Mutating a minibinder against a Bacteroidota thioredoxin

The target is a thiol-disulfide isomerase, or thioredoxin, from Bacteroidota.

Target sequence: MKRSLLIFSFLLLNFSNVLAQLPIDEQKKMVGQKIGALKFTDYILNVADQENFENKYKILEFWASWCKPCLKAVPHLNKLKSKFTDRKDLIFLSITHESPEKIKATLDKIKFETSVVSDQNKKIHKDLKIEFNGVMILPRTVLINSKNKVVWYGTPSQLNKKIINQFLEANEEL

Starting binder sequence: DSDADFTIKLFVEDGKLGIEVVKQSDKELSKEVQELLKKVEGMKIENEKQILKIANKIVKVAKKNGQHVKVFVMQ

The predicted pose of the binder on its target:
């Protein structure tokens, strides 16, 4: 009786301990980690070619031209950026995996006031777990401090002036 | 997206799973993947984790059938 119950409990524990690997779980692990320098395959709008982002606070917004919720968020992101023009150490980067041609076609229809870049090789998408195991999540917001430490993941709808102020204040002493 | 045989876009419309398949080769999507998509299309989605688990299952089943797919989750 006791031996049979122990065997049954052991089998149940073994089957129940398998965890799925999801991009959002990998993103949680990224918080607090330092990343390498941000380099992109193409620099399209409101940004110098090969611009250096070191020592800047970075708000990353991942998007695609066919992503309706991404495009719907652009006016909100433009408004947020306009509230921080006095912060020369803060940059808003709108990042897509798409080609310069697809980006420029989108720019003909939708005004981005953020800096627009392409990560066609998806190195940055993969490094930040925006794409993981063949799954990509869009839209996605990442806050990275001036020392290249990942601080926060979210969506454009979750991003507001209060969160940005907390991000800037908390990380200035680190 | 040039490194996949298919791109599969998952989105939520009226609280239910929508699916769009973009063919990037002359291959047909495997029957097992097609049956999975039929099973989950229109499923009620209450949270992000549900749709991401479906996305992972699609990638896993496609790989089992020798196909490389990219799955995009929009929310």

Every structure and every effect on binding described here comes from computation, not experiment.

The first variant carries K9G, N56M and V73Y. In the starting binder, the initial incumbent, Lys9 rests on target Trp66, helical Asn56 hydrogen-bonds to the backbone of target Gln21, and Val73 pairs its strand backbone with target Met136 and Leu138. Think of these mutations as a large predicted downgrade to binding. Gly9 loses Trp66, Met56 moves to target Leu19, Asn133 and Val135, and Tyr73 adds target Ile137. Salt bridges elsewhere disappear, suggesting that the new contacts disturb the overall fit.

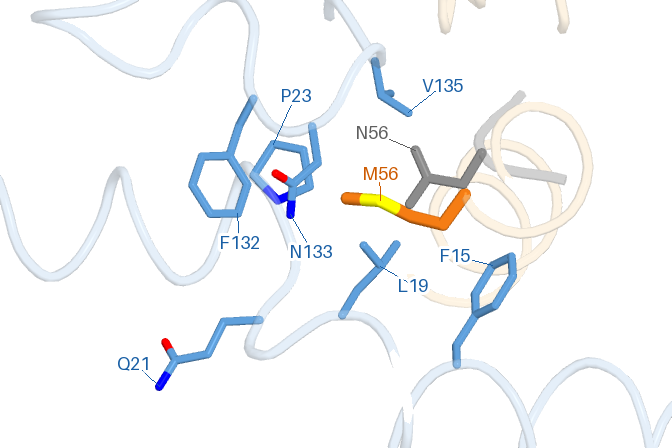
N56M near target Leu19, Gln21, Asn133 and Val135, with the old side chain gray, the new one orange and target residues blue. Only one of the repeated predictions is pictured each time, with dashes for its possible hydrogen bonds; some don't hold up in repeat predictions, and the text doesn't count them.

Next come E41Q, K49E and F72E. Loop residue Glu41 has no lasting target contact, helical Lys49 touches target Leu22, and strand residue Phe72 lies against target Trp66, His97 and Met136. This form of the binder is predicted to grip the target less tightly. Glu49 shifts to target Ile24, and Glu72 keeps only Trp66. A carboxylate is probably a poor substitute for a ring on this largely nonpolar patch.

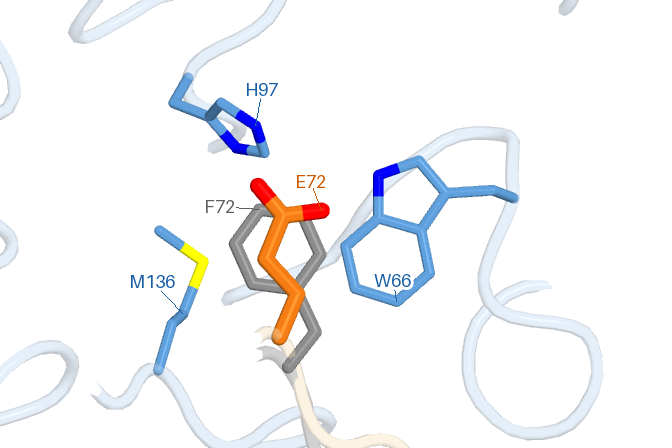
F72E beside target Trp66, His97 and Met136.

L52R and K70G alter helical Leu52, which meets target Leu22, Ile24 and Ile137, and strand residue Lys70, which forms a salt bridge with target Glu131. The variant is expected to bind far less avidly than the incumbent. Arg52 keeps the same neighbors, while Gly70 loses the bridge. Placing a charge among hydrocarbon side chains and loosening a strand with glycine could both be costly.

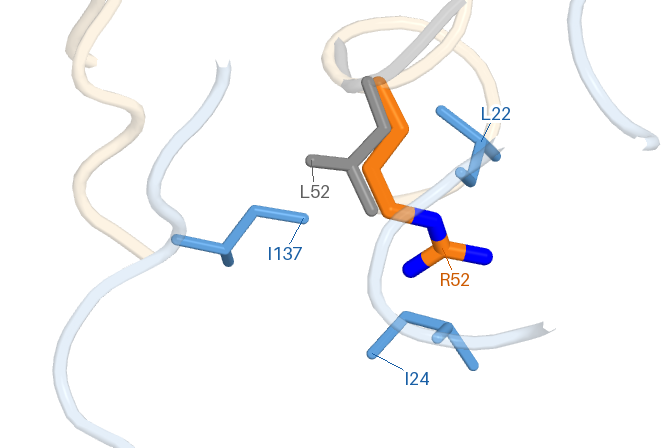
L52R among target Leu22, Ile24 and Ile137, with the old binder laid onto the new pose.

D3L, M74Y and Q75E change the binder's ends. Asp3 has no stable partner, Met74 touches target Trp66 and Cys67, and Gln75 makes a backbone hydrogen bond with target Leu138. The predictions suggest that these mutations may render the binder less potent at binding. Tyr74 adds target Pro69, but Glu75 loses the hydrogen bond. The added bulk or the new charge may unsettle the end of the strand.

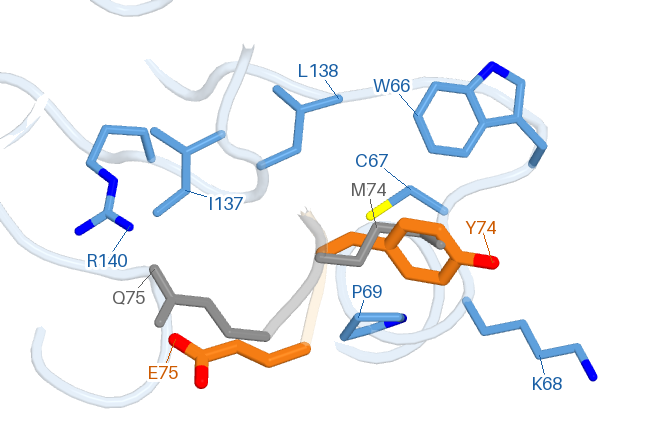
M74Y and Q75E near target Trp66, Cys67, Pro69 and Leu138.

N56I and V73L revisit the binder residues bonded to target Gln21 and to target Met136 and Leu138, respectively. Think of the pair as a large downgrade to modelled binding. Ile56 trades its hydrogen bond for contact with target Val135, while Leu73 preserves the backbone pairing. Pairing alone thus seems insufficient: the amide at 56, the compact valine at 73, or both may matter.

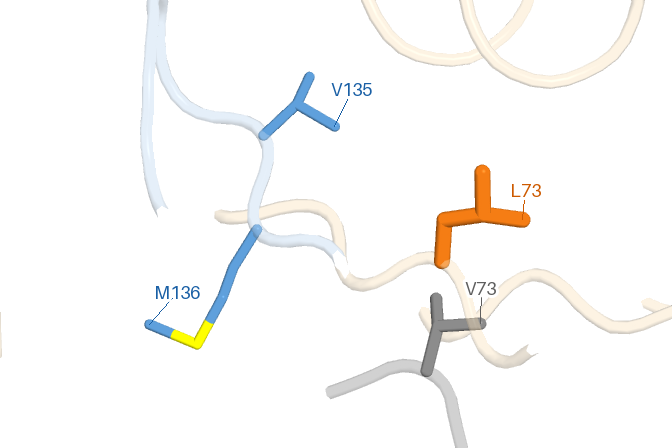
V73L beside target Val135 and Met136.

Another variant combines K53L, M74W and Q75W. Helical Lys53 leans on target Leu22, Met74 meets target Trp66 and Cys67, and Gln75 bonds to target Leu138. This form is predicted to grip about as tightly as the incumbent, which is retained. Leu53 keeps Leu22, Trp74 adds target Pro69, and Trp75 loses the backbone bond. Extra nonpolar contact may offset that loss.

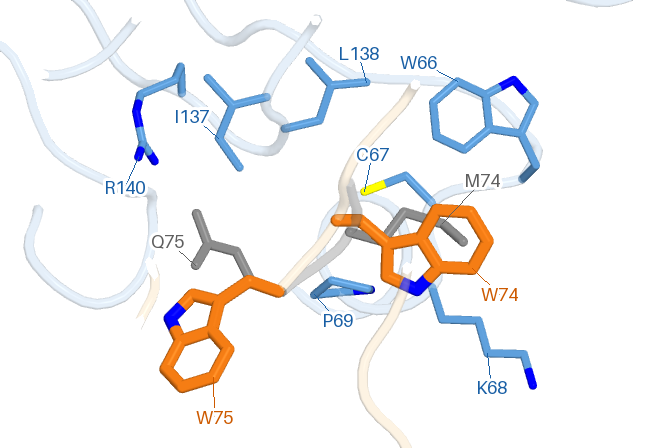
M74W and Q75W near target Trp66, Cys67, Pro69 and Leu138.

L52T and M74Y replace the leucine facing target Leu22, Ile24 and Ile137 and the methionine facing target Trp66 and Cys67. The variant is expected to bind much less avidly than the incumbent. Thr52 no longer reaches Ile24, while Tyr74 again gains target Pro69. Since M74Y earlier accompanied a milder loss, suspicion falls on threonine, which is small and polar for this hydrophobic site.

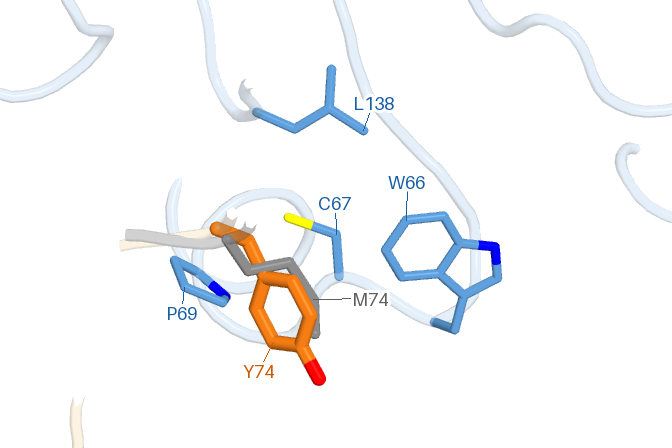
M74Y beside target Trp66, Cys67, Pro69 and Leu138.

E48H, K53Y and V59Y lie along the binder's second helix. Glu48 touches target Ile24 and forms a salt bridge with target Arg140, Lys53 meets target Leu22, and Val59 meets target Gly134. By computation, the set may render the binder far less potent at binding. His48 loses the bridge and only grazes Ile24, and binder Lys49 leaves Leu22, although both tyrosines maintain contact. Poorer packing at the start of the helix is a plausible cause.

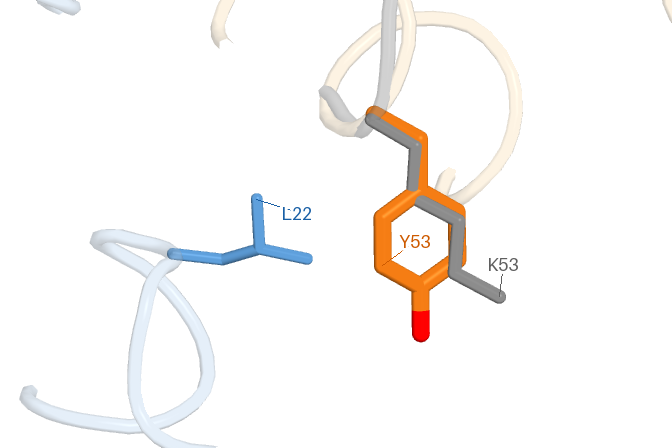
K53Y beside target Leu22.

E48P, V71A and Q75N follow. Glu48 engages target Ile24 and Arg140, Val71 pairs its backbone with target Gly134 and Met136, and Gln75 does so with target Leu138. Think of this combination as a large predicted downgrade. Ala71 and Asn75 keep their backbone bonds, but Pro48 loses hold of the target. Proline may distort the helix, and alanine may support the strand less well than valine.

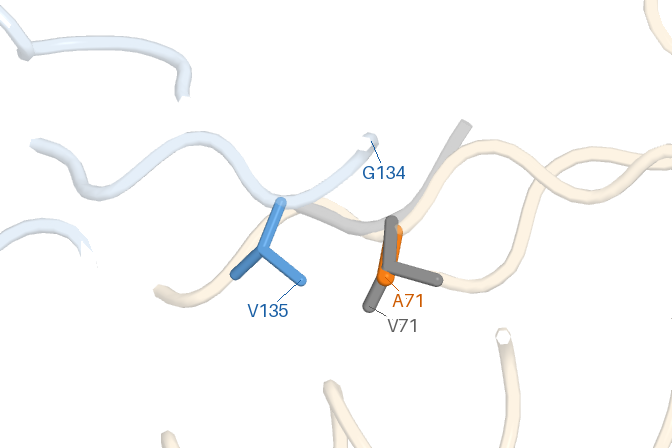
V71A beside target Gly134 and Val135.

K9F and N56Y put aromatic rings where the binder touches target Trp66 and Gln21, respectively. This form is modelled as gripping less tightly. Phe9 stays on Trp66, and Tyr56 spreads across target Leu22, Pro23, Phe132, Asn133 and Val135, hydrogen-bonding to the Phe132 backbone. Meanwhile binder Leu52 loses Leu22, so the tyrosine may gain its contacts at a neighbor's expense.

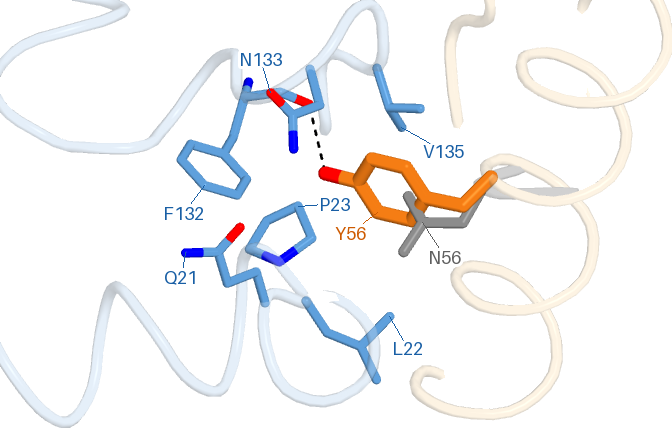
N56Y among target Gln21, Leu22, Pro23, Phe132, Asn133 and Val135.

K9R and K49R exchange the lysines resting on target Trp66 and Leu22 for arginines. The variant is expected to bind more avidly and becomes the incumbent, carrying both mutations forward. Arg9 keeps Trp66. Arg49 keeps Leu22, adds target Ile24 and forms a salt bridge with target Asp25, despite the nearby positive charge of target Lys28. Its longer reach probably helps, though neither mutation is tested alone.

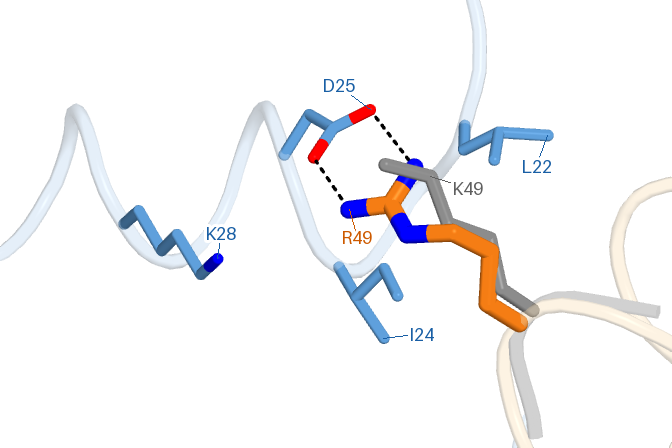
K49R near target Leu22, Ile24, Asp25 and Lys28.

R49N, L52Y and V73F alter that arginine's link to target Asp25, the leucine against target Leu22, Ile24 and Ile137, and the valine paired with target Met136 and Leu138. Together they may render the binder much less potent in predicted binding. Asn49 makes no lasting contact, whereas Tyr52 and Phe73 keep their predecessors' partners. Asparagine appears too short, and the rings may fit poorly even while touching the same residues.

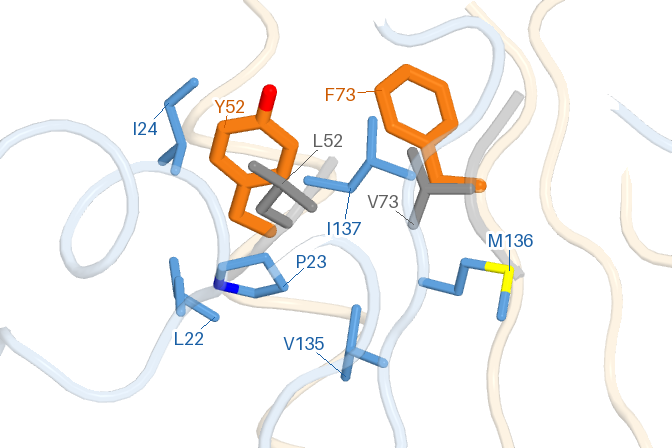
L52Y and V73F near target Leu22, Ile24, Met136 and Ile137.

R9V, E48Y and R49K replace the binder residues touching target Trp66, target Arg140, and target Leu22, Ile24 and Asp25, respectively. Think of them as a large downgrade to computed binding. Val9 scarcely reaches Trp66. Tyr48 exchanges its salt bridge for target Ile24 and Ile137, and Lys49 holds Asp25 but loses Ile24. A bridge to Asp25 is apparently not enough when the packing at these positions changes.

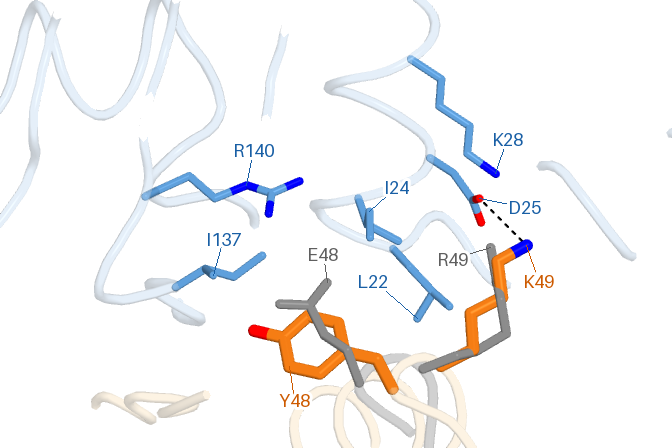
R49K and E48Y near target Ile24, Asp25, Ile137 and Arg140.

K53E, N56Q and K63A all fall on the second helix. In the incumbent, Lys53 and Asn56 both touch target Leu22, and Lys63 has no regular partner. This form is predicted to grip about as tightly and is not adopted. Glu53 largely withdraws from Leu22, while Gln56 touches it and bonds to the backbone of target Gln21. Glutamine seems able to stand in for asparagine.

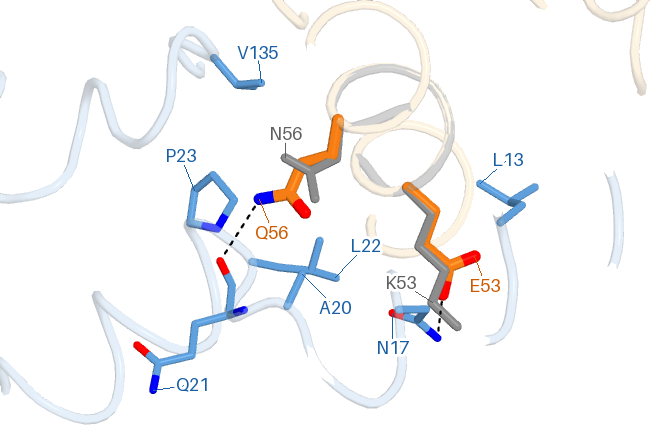
N56Q and K53E near target Gln21 and Leu22, with the old binder laid onto the new pose.

Consider next M43Q, E48L and M74I. Loop residue Met43 has no lasting target contact, Glu48 pairs with target Arg140, and Met74 touches target Trp66 and Cys67. The variant is expected to bind more avidly, and all three mutations enter the incumbent. Leu48 gives up the salt bridge and rests on target Ile24, Ile74 meets target Trp66 and Pro69, and Gln43 stays off the interface. Binder Leu52, Phe72 and Gln75 gain contacts with target Pro23, Leu138 and Pro139, respectively. Snugger hydrophobic packing may outweigh the lost charge pair, but the credit cannot be divided.

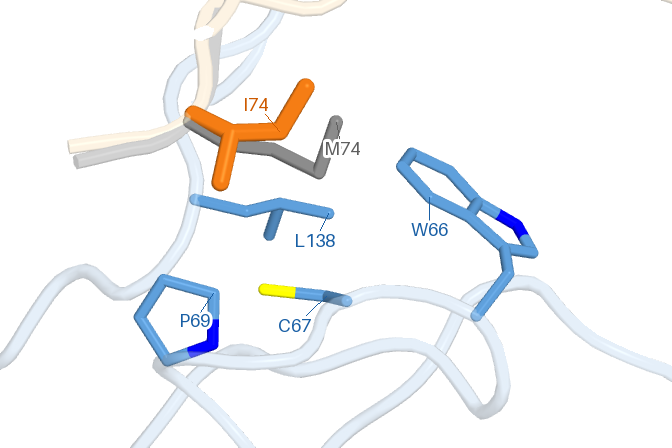
M74I beside target Trp66, Cys67, Pro69 and Leu138.

I19V and N56Q change strand residue Ile19, which has no stable target contact, and Asn56, now bonded again to target Gln21. The predictions suggest that the pair may leave the binder about equally potent at binding, so the incumbent stays. Gln56 lies against target Leu22 without the hydrogen bond, which implies that this bond is not essential.

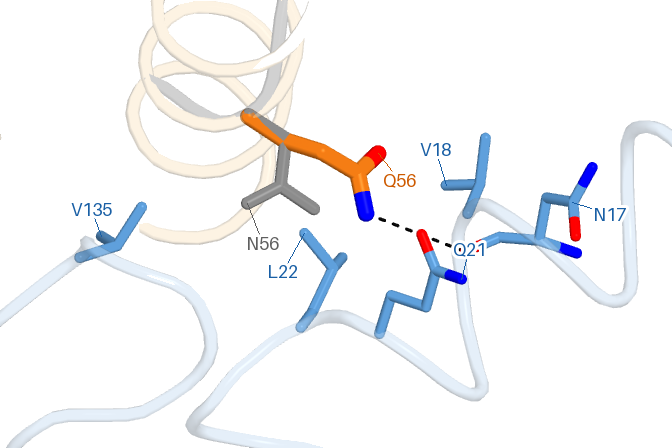
N56Q near target Gln21, Leu22 and Val135.

R49Y, A55M and N56H replace the helical residues that meet target Leu22, Ile24 and Asp25, target Val135, and target Gln21, respectively. Think of the set as a large predicted downgrade to binding. Tyr49 keeps only Leu22, Met55 stays on Val135, and His56 hydrogen-bonds to Gln21. Losing the arginine's contacts probably hurts, and extra bulk at 55 and 56 may also displace the helix.

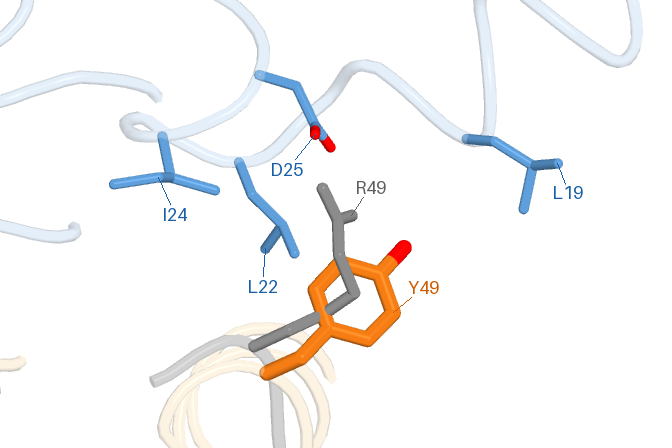
R49Y near target Leu19, Leu22, Ile24 and Asp25.

The best design overall carries K9R, M43Q, E48L, K49R and M74I. It is predicted to bind better than the starting binder, through a confidently modelled interface.

Final binder sequence: DSDADFTIRLFVEDGKLGIEVVKQSDKELSKEVQELLKKVEGQKIENLRQILKIANKIVKVAKKNGQHVKVFVIQ

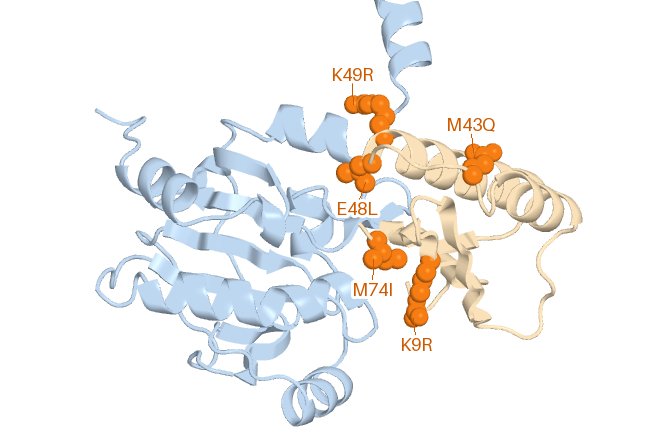
The final complex, with the target pale blue, the binder pale orange and the side chains that differ from the start as orange spheres.

The predictions favor a binder that offers this target both a strand and a helix. The backbones of binder Val71, Val73 and Gln75 pair with target Gly134, Met136 and Leu138. Valine seems best kept at 73, since every variant with a larger residue there fares much worse. Around target Trp66, the favored binder residues are a long basic side chain at 9, phenylalanine at 72 and a hydrophobic residue such as isoleucine at 74.

On the helix, the predictions favor leucines at 48 and 52 for the patch formed by target Leu22, Ile24 and Ile137, arginine at 49 to combine packing with a bridge to target Asp25, a small residue at 55 and an amide at 56. Binder position 53 appears more tolerant. They argue against charged, polar or aromatic replacements at 52, rings at 48, short side chains at 9 or 49, and an acid at 72. Because every variant changes several residues, each of these preferences remains an inference.